Researcher: The target is a DUF1918 domain-containing protein from Bradyrhizobium: MTKYSPNEKVIVRYIDNARYPARIVRLEPRAADHHPDDGDSYLVRWDPRDPNIPETYVAHEENIQRYK

The starting antibody Fv, numbered sequentially along its heavy (HC) and light (LC) chains, is: VH: QVQLQQSGAELVRPGVSVRISCKGSGYTFTQYDNHWVKQSHAKSLEWIGVIDPENDDTRFNQKFTGKATMTVDKSSSTAYMELARLTSEDSAIYYCARSKHSRFDYWGQGTSVTVSS VL: DIVMTQSHKFMSTSVGDRVSITCKASQDIGNFLAWYQQKPGQSPKLLIYWAKRRHTGVPDRFTGSGSGTDYTLTISSVQAEDLALYYCQQGWTAPPTFGGGTKLEIK

Predicted structure:
């Protein structure tokens, strides 16, 4: 069971910790060096699109929060 | 084992540029963001910026905009930072560090840059 | 920018003592706080993240506590090898920022 579902609206902290709205696309496969205590990663698509960043991003779940 | 190996110390004249390398090993290089941190006056730590090695996107602390540029070479698992038009204020130890989350879990050994007149 | 303040630049203690190093953030940082240890001649090393979680390989004598704006790193039985600079760092907002550091001296 995954914490986030496809198309769920979220806020994501980007690589500099700035926050952007996005939607969940899917759960990503765990990397070979995944530690058991780490959360999962999700592919997100920025929505609205920000032309200054790539269209999608693989976000760790600690960097994802739901809208209130 | 995770390791970040940086290039050696630089002694340079004011006005030139220097390029520092940071080679990652023991982990999937493209799964972590590469950060750079300045340690000046022997103790003060400042975040310089970050590059995502998957897509080359960069973000900078506004204090370093125009001073620092960042690139990666995925085939060699190496990140680079160039510091432009150096002054004595740029003399410091520069670290690379990796992050997947809100923290810097592994750091390079540091590269000392000394700008002499 | 979020200012991270470590009020004590220096602290002196003895082997076996309990010591606490404090860090105050200029705003609530949601427990996105990390502690780093920098031994003489070495780079920083992650000790604690999410305010309380020990990083892999960190001895049990290091514990983190606090919330909101006030955070503490406690060393329950100081060892000689704990001589170091200790930094806090917030990972809550852009840009990431560090405290000024606390040098722990062992008598």
């Amino acid at each position: 069971m995954t914490k986030y579902s496809p198309n769920e609206k979220v806020i994501v902290r980007y690589i500099d910790n700035a926050r952007y709205p996005a939607r969940i696309v899917r759960l990503e496969p765990r990397a070979a060096d995944h530690h058991p205590d780490d959360g999962d990663s999700y592919l997100v698509r920025w929505d609205p699109r920000d032309p200054n960043i790539p269209e999608t991003y693989v976000a760790h779940e600690e960097n994802i929060q739901r809208y209130k | 084992q995770v390791q970040l190996q940086q290039s050696g110390a630089e002694l340079v004249r004011p006005g030139v540029s220097v390029r520092i390398s940071c080679k990652g090993s023991g982990y999937t290089f493209t799964q972590y963001d590469n950060h750079w941190v300045k340690q000046s006056h022997a103790k003060s730590l400042e975040w310089i910026g970050v590059i995502d090695p998957e897509n080359d996107d960069t973000r900078f602390n506004q204090k370093f905009t125009g001073k620092a540029t960042m690139t990666v070479d995925k085939s060699s698992s190496t990140a680079y930072m160039e510091l432009a038009r150096l002054t004595s204020e740029d003399s410091a130890i520069y670290y690379c560090a990796r992050s997947k989350h809100s923290r810097f879990d592994y750091w390079g050994q540091g590269t000392s840059v000394t700008v002499s007149s | 920018d979020i200012v991270m303040t470590q009020s004590h630049k220096f602290m002196s203690t003895s082997v076996g003592d309990r010591v606490s190093i404090t860090c105050k953030a200029s705003q609530d940082i949601g427990n996105f706080l990390a502690w780093y240890q920098q031994k003489p001649g070495q780079s920083p090393k992650l000790l604690i993240y999410w305010a309380k979680r020990r990083h892999t390989g960190v001895p049990d004598r290091f514990t983190g506590s606090g919330s909101g704006t006030d955070y503490t790193l406690t060393i329950s039985s100081v060892q000689a090898e704990d001589l170091a600079l200790y930094y806090c760092q917030q990972g809550w907002t852009a840009p990431p920022t560090f405290g000024g550091g606390t040098k722990l001296e062992i008598k």

Modeller: All structures and binding effects here are predictions from modelled interfaces, not measurements.

Researcher: Does binding suffer with glutamate in place of HC Asn55, leucine in place of LC Arg53 and histidine in place of LC Ala94? The originals respectively touch target Pro54, graze Asp37, and rest on Asp16 and Ala18.

Modeller: Yes, predicted binding suffers badly. No reliable pose emerges to explain why. The starting design remains the reference, our best so far.

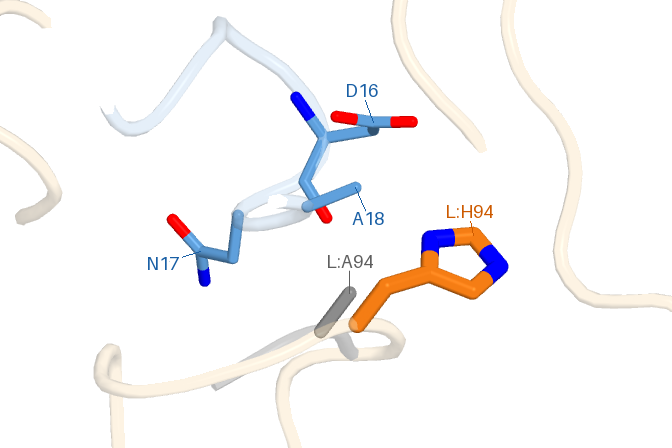
Histidine in place of LC Ala94 near target Asp16 and Ala18, with the old side chain gray, the new orange and target residues blue. The close-ups each come from a single predicted structure, whose polar contacts are dashed; the discussion ignores those that don't recur across predictions.

Researcher: Would a mutant with leucine in place of HC Tyr27 and asparagine in place of HC Ser102 outcompete the reference? The tyrosine has no stable contact; the serine hydrogen-bonds to target Glu62.

Modeller: Plausibly not; they look evenly matched in the predictions. The leucine stays unengaged and the asparagine bonds to target Asn63, apparently an even trade.

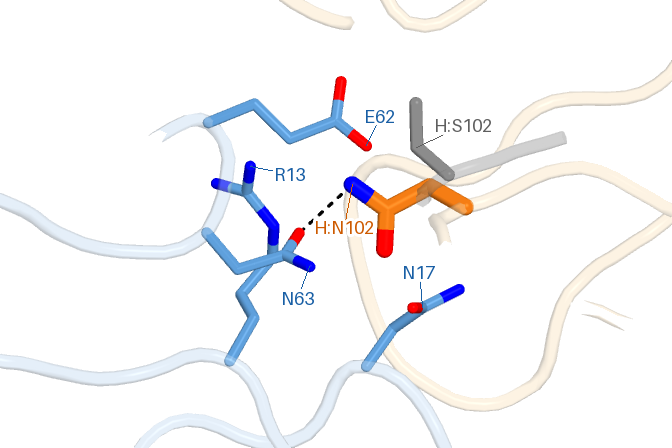
Asparagine in place of HC Ser102, near target Glu62 and Asn63.

Researcher: HC Val50 and Asp52 touch target Ile15, and the LC Gly91 backbone bonds to target Arg13 and Asn17. Claim: methionine, tyrosine and glutamine in their respective places improve binding. Agree or disagree?

Modeller: Disagree; predicted binding is far worse, with no dependable pose. Crowding is possible, since every replacement adds bulk.

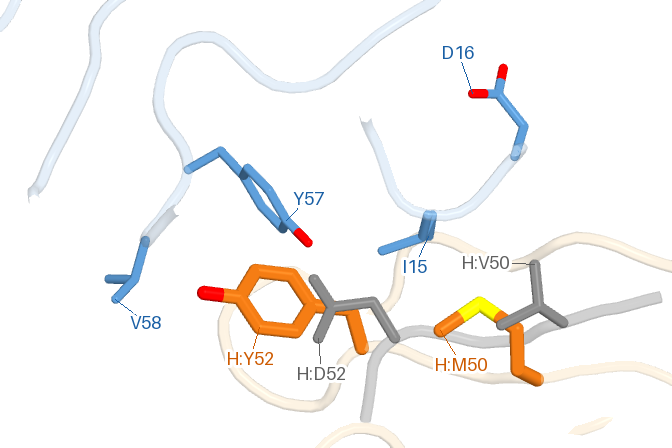
Methionine and tyrosine in place of HC Val50 and Asp52, near target Ile15 and Asp16.

Researcher: What happens to affinity with asparagine in place of HC His101, which touches target Asp38, His60 and Glu62?

Modeller: Predicted affinity holds steady. Asparagine keeps the hydrogen bond to target Glu62, suggesting the ring is dispensable.

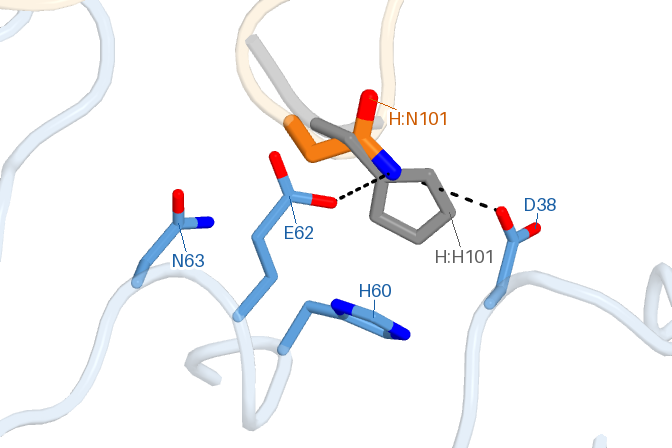
Asparagine in place of HC His101, near target His60 and Glu62.

Researcher: Does it hurt to put tyrosine in place of that histidine, valine in place of LC Phe32 and leucine in place of LC Thr93? The phenylalanine lies against target Arg13; the threonine skims Asp16, Asn17 and Arg19.

Modeller: Yes, predicted binding drops sharply. Without a trustworthy pose, the cause stays unclear.

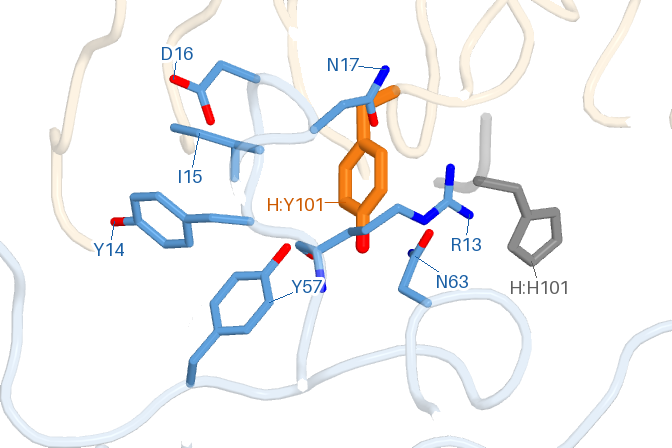
Tyrosine in place of HC His101, overlaid on the reference pose near target Arg13 and Tyr57.

Researcher: Would glutamate in place of HC His101, beside target Asp38 and Glu62, beat the reference?

Modeller: No, it is expected to lose. It bonds to target His60 but brings negative charge near both acids, which probably repel it.

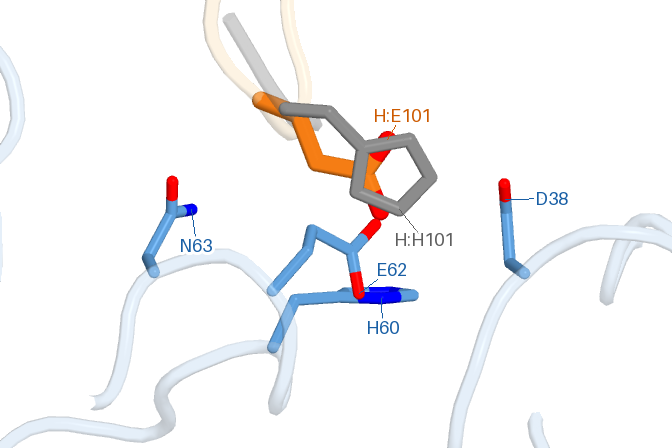
Glutamate in place of HC His101, near target Asp38, His60 and Glu62.

Researcher: Claim: asparagine in place of HC Lys100, which leans on target His60, makes a better binder. Agree?

Modeller: Agree, it is predicted to bind better and becomes the reference. Asparagine hydrogen-bonds to target Asp38, and LC Tyr49 gains a bond to target Asp37. A short amide may fit this acidic patch better than a long lysine.

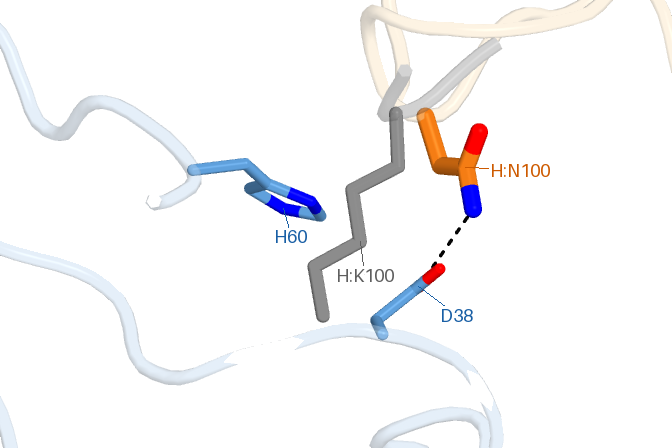
Asparagine in place of HC Lys100, near target Asp38 and His60.

Researcher: How does affinity respond to leucine in place of LC Thr56 and tyrosine in place of LC Trp92? The threonine brushes target His35; the tryptophan lies against Arg19.

Modeller: Computed affinity falls. Leucine makes no lasting contact, while tyrosine keeps the packing and backbone bond to target Arg19, so the contacts hardly explain it.

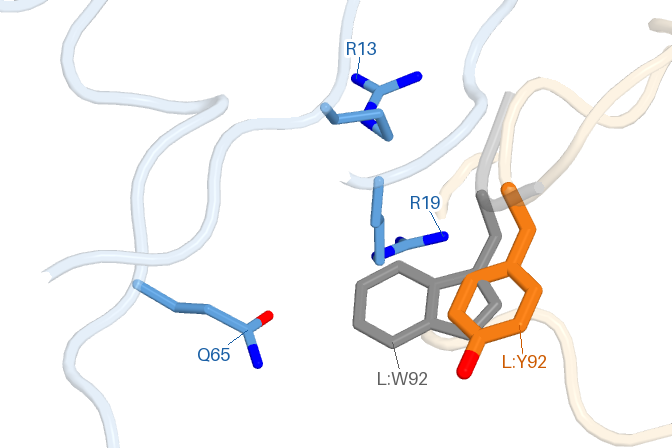
Tyrosine in place of LC Trp92, near target Arg13 and Arg19.

Researcher: Before I order aspartate in place of HC Arg59 and valine in place of LC Gly91, do they hurt? The arginine forms a salt bridge with target Asp16; the glycine backbone bonds to Asn17.

Modeller: Yes, predicted binding suffers greatly, and no pose is convincing. Aspartate might repel target Asp16, or valine might not fit where glycine does.

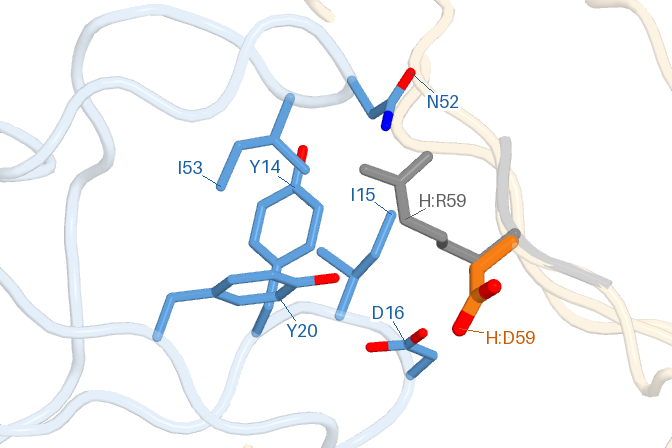
Aspartate in place of HC Arg59, overlaid on the reference pose near target Tyr14 and Asp16.

Researcher: Would valine in place of HC Asp52, now just grazing target Ile15, outcompete the reference?

Modeller: No, it is predicted to lose heavily. Valine packs against target Ile15, but HC Asp33 loses that contact and HC Val50 loses target Asp16. It may unsettle its neighbours, though that scarcely explains so large a drop.

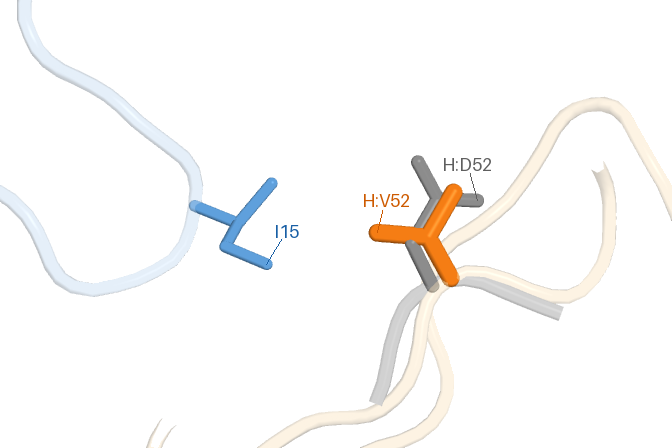
Valine in place of HC Asp52, near target Ile15.

Researcher: Claim: tyrosine in place of HC Asp33, which touches target Ile15, plus valine in place of HC Asp57, which contacts target Tyr14 and Pro54, binds better. Agree?

Modeller: Agree; predicted binding improves, making this mutant the reference. Tyrosine keeps the packing and hydrogen-bonds to target Tyr57. Valine gives up a bond to target Tyr14 but still packs there and against Pro54. This largely nonpolar patch may prefer uncharged partners, though neither replacement can be credited alone.

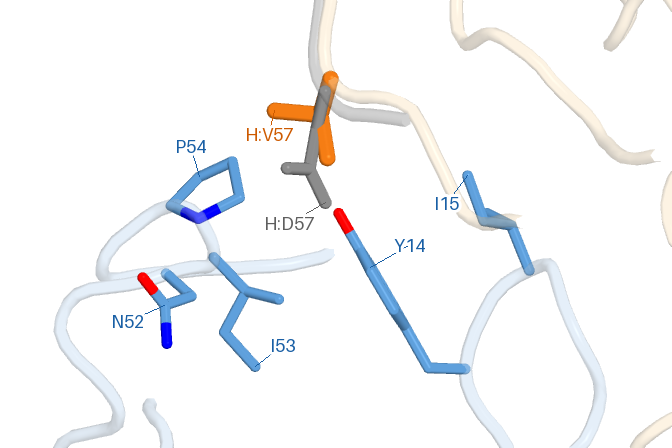
Valine in place of HC Asp57, near target Tyr14 and Pro54.

Researcher: What happens with lysine in place of HC Arg59, leucine in place of LC Phe32 and aspartate in place of LC Trp50? The originals respectively touch target Tyr14 through Asp16, Arg13, and both Asp37 and Glu62.

Modeller: Predicted affinity falls steeply. Lysine preserves the packing, but leucine hardly reaches target Arg13 and aspartate sits near target Glu62. Lost aromatic packing and charge repulsion may both contribute.

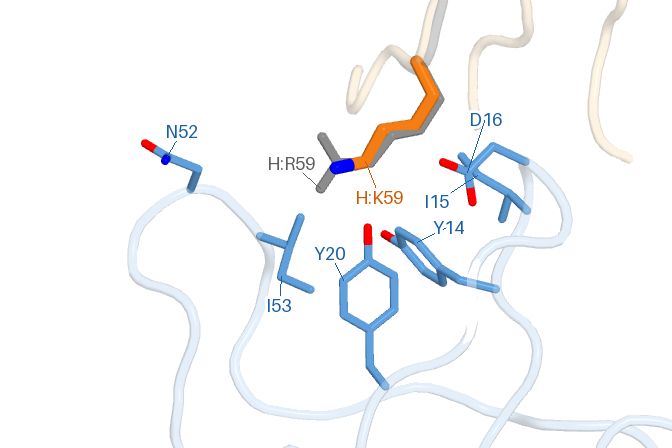
Lysine in place of HC Arg59, near target Tyr14, Ile15 and Asp16.

Researcher: Is there harm in asparagine in place of LC Thr93 and glutamine in place of LC Ala94? The threonine brushes target Arg19; the alanine touches Asp16 and Ala18.

Modeller: No, the prediction is essentially neutral. They add hydrogen bonds to target Arg19 and Asp16 respectively, perhaps only repaying the cost of displacing water.

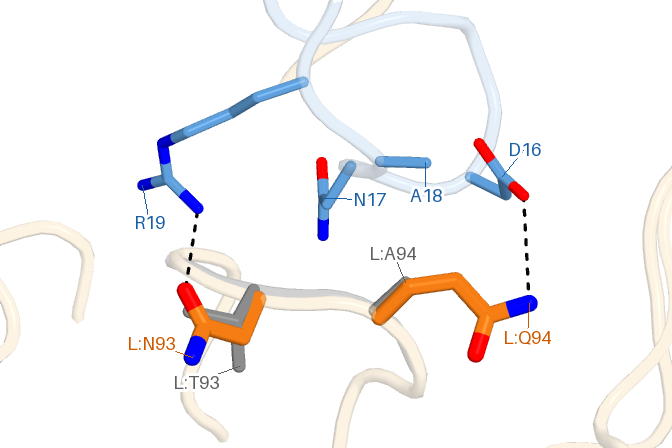
Asparagine and glutamine in place of LC Thr93 and Ala94, near target Asp16 and Arg19.

Researcher: Would methionine in place of HC His101 and glutamine in place of LC Trp92 beat the reference? The histidine now bonds to target Tyr14, Asn17, Tyr57 and Asn63; the tryptophan rests on Arg19.

Modeller: No, this mutant is expected to lose. Glutamine bonds to target Arg19, while methionine lies against target Asp38, His60 and Glu62 without hydrogen bonds, which may be the cost.

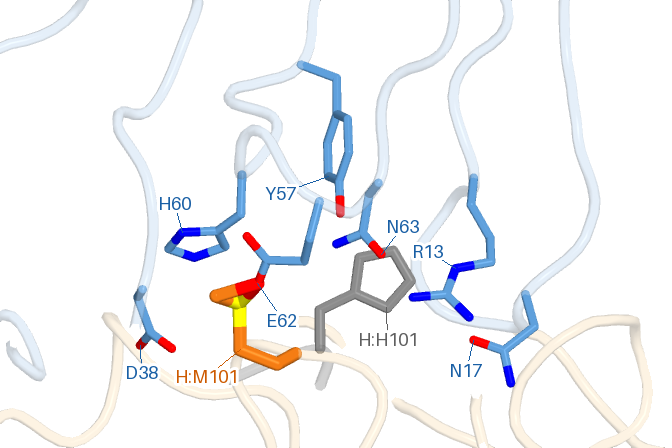
Methionine in place of HC His101, near target Asp38, His60 and Glu62.

Researcher: HC Asn55 grazes target Pro54, LC Trp50 covers target Asp37 and Glu62, and LC Pro96 skims target Asp16 and Asn17. Claim: tyrosine, phenylalanine and glutamine in their respective places bind better. Agree?

Modeller: Disagree; predicted binding is about equal. Tyrosine meets target Pro54, phenylalanine keeps Glu62 and glutamine bonds to Asn17. Bonds lost elsewhere may offset the gains.

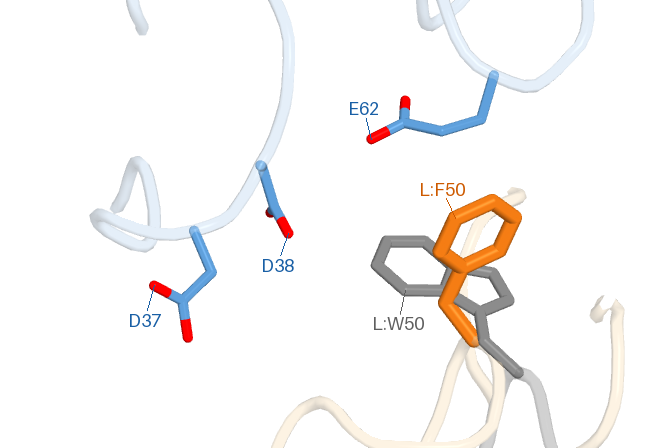
Phenylalanine in place of LC Trp50, near target Asp37 and Glu62.

Researcher: What happens with serine in place of HC Gln31, asparagine in place of HC His101 and glycine in place of LC Trp92? The originals' contacts include target Asp33 (faintly), Tyr57 and Arg19, respectively.

Modeller: Modelled affinity holds steady. Serine stays peripheral, glycine keeps the backbone bond to target Arg19, and asparagine bonds to target Arg13, Tyr14, Tyr57 and Asn63, possibly compensating for lost packing.

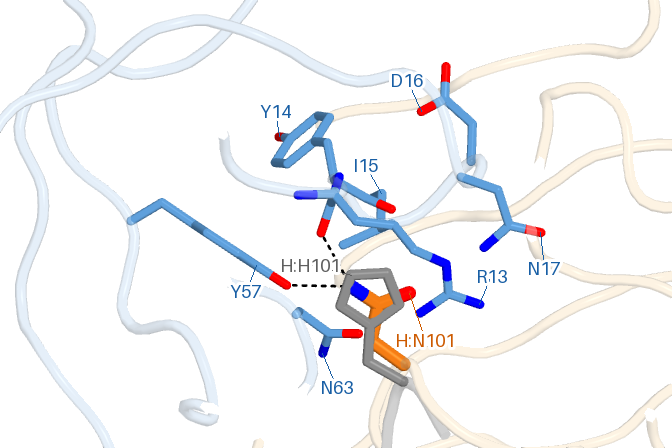
Asparagine in place of HC His101, near target Arg13, Tyr14 and Tyr57.

Researcher: Before I order asparagines in place of HC His101 and Ser102, with tyrosine in place of LC Phe32, do they hurt? The histidine's partners include target Tyr57 and Asn63, the serine now has none that persist, and the phenylalanine touches Arg13.

Modeller: No, they actually help predicted binding, and this becomes the reference. HC Asn101 bonds to target Asp38, Glu62 and Asn63, and HC Asn102 also reaches Asn63. LC Tyr32 keeps the packing while bonding to target Arg13 and the Glu62 backbone. Each asparagine appears in earlier neutral mutants, so the gain may come from the added hydroxyl or the combination.

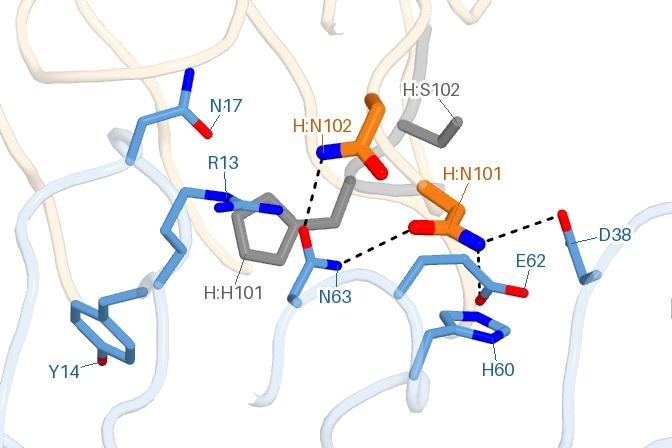
Asparagines in place of HC His101 and Ser102, near target Asp38, Glu62 and Asn63.

Researcher: Which design is best overall?

Modeller: The one carrying HC Tyr33, Val57, Asn100, Asn101 and Asn102 with LC Tyr32. It has a confidently modelled interface and is predicted to bind far better than the start: VH: QVQLQQSGAELVRPGVSVRISCKGSGYTFTQYYNHWVKQSHAKSLEWIGVIDPENDVTRFNQKFTGKATMTVDKSSSTAYMELARLTSEDSAIYYCARSNNNRFDYWGQGTSVTVSS VL: DIVMTQSHKFMSTSVGDRVSITCKASQDIGNYLAWYQQKPGQSPKLLIYWAKRRHTGVPDRFTGSGSGTDYTLTISSVQAEDLALYYCQQGWTAPPTFGGGTKLEIK

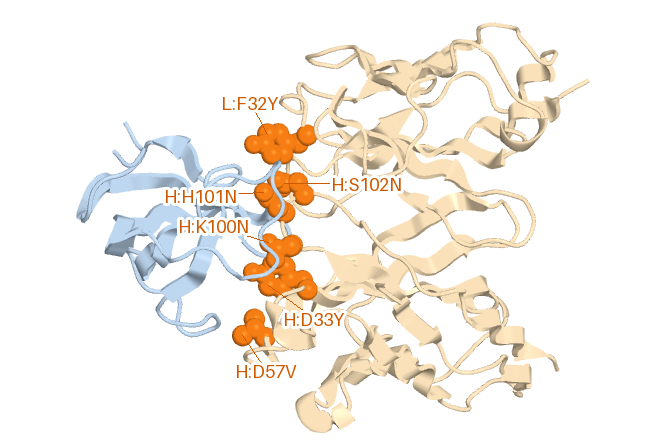
The final complex, with the target pale blue, the binder pale orange and side chains differing from the start as orange spheres.

Researcher: What does this target want from a binder?

Modeller: The predictions favor aromatic or nonpolar side chains at HC 33, 50 and 57 against target Tyr14, Ile15 and Pro54, with HC Arg59 alongside. They favor short, neutral hydrogen bonders at HC 100 to 102, facing target Asp38, His60, Glu62 and Asn63. Aromatics at LC 32 and 50 cover target Arg13 and Glu62, while LC 91 and 92 offer backbone bonds to target Asn17 and Arg19.

They disfavor acids near target Asp38 and Glu62, and valine in place of HC Asp52. Enlarging LC Gly91 also looks risky, though it is only seen alongside other replacements. Extra hydrogen bonds alone do not guarantee better predicted binding.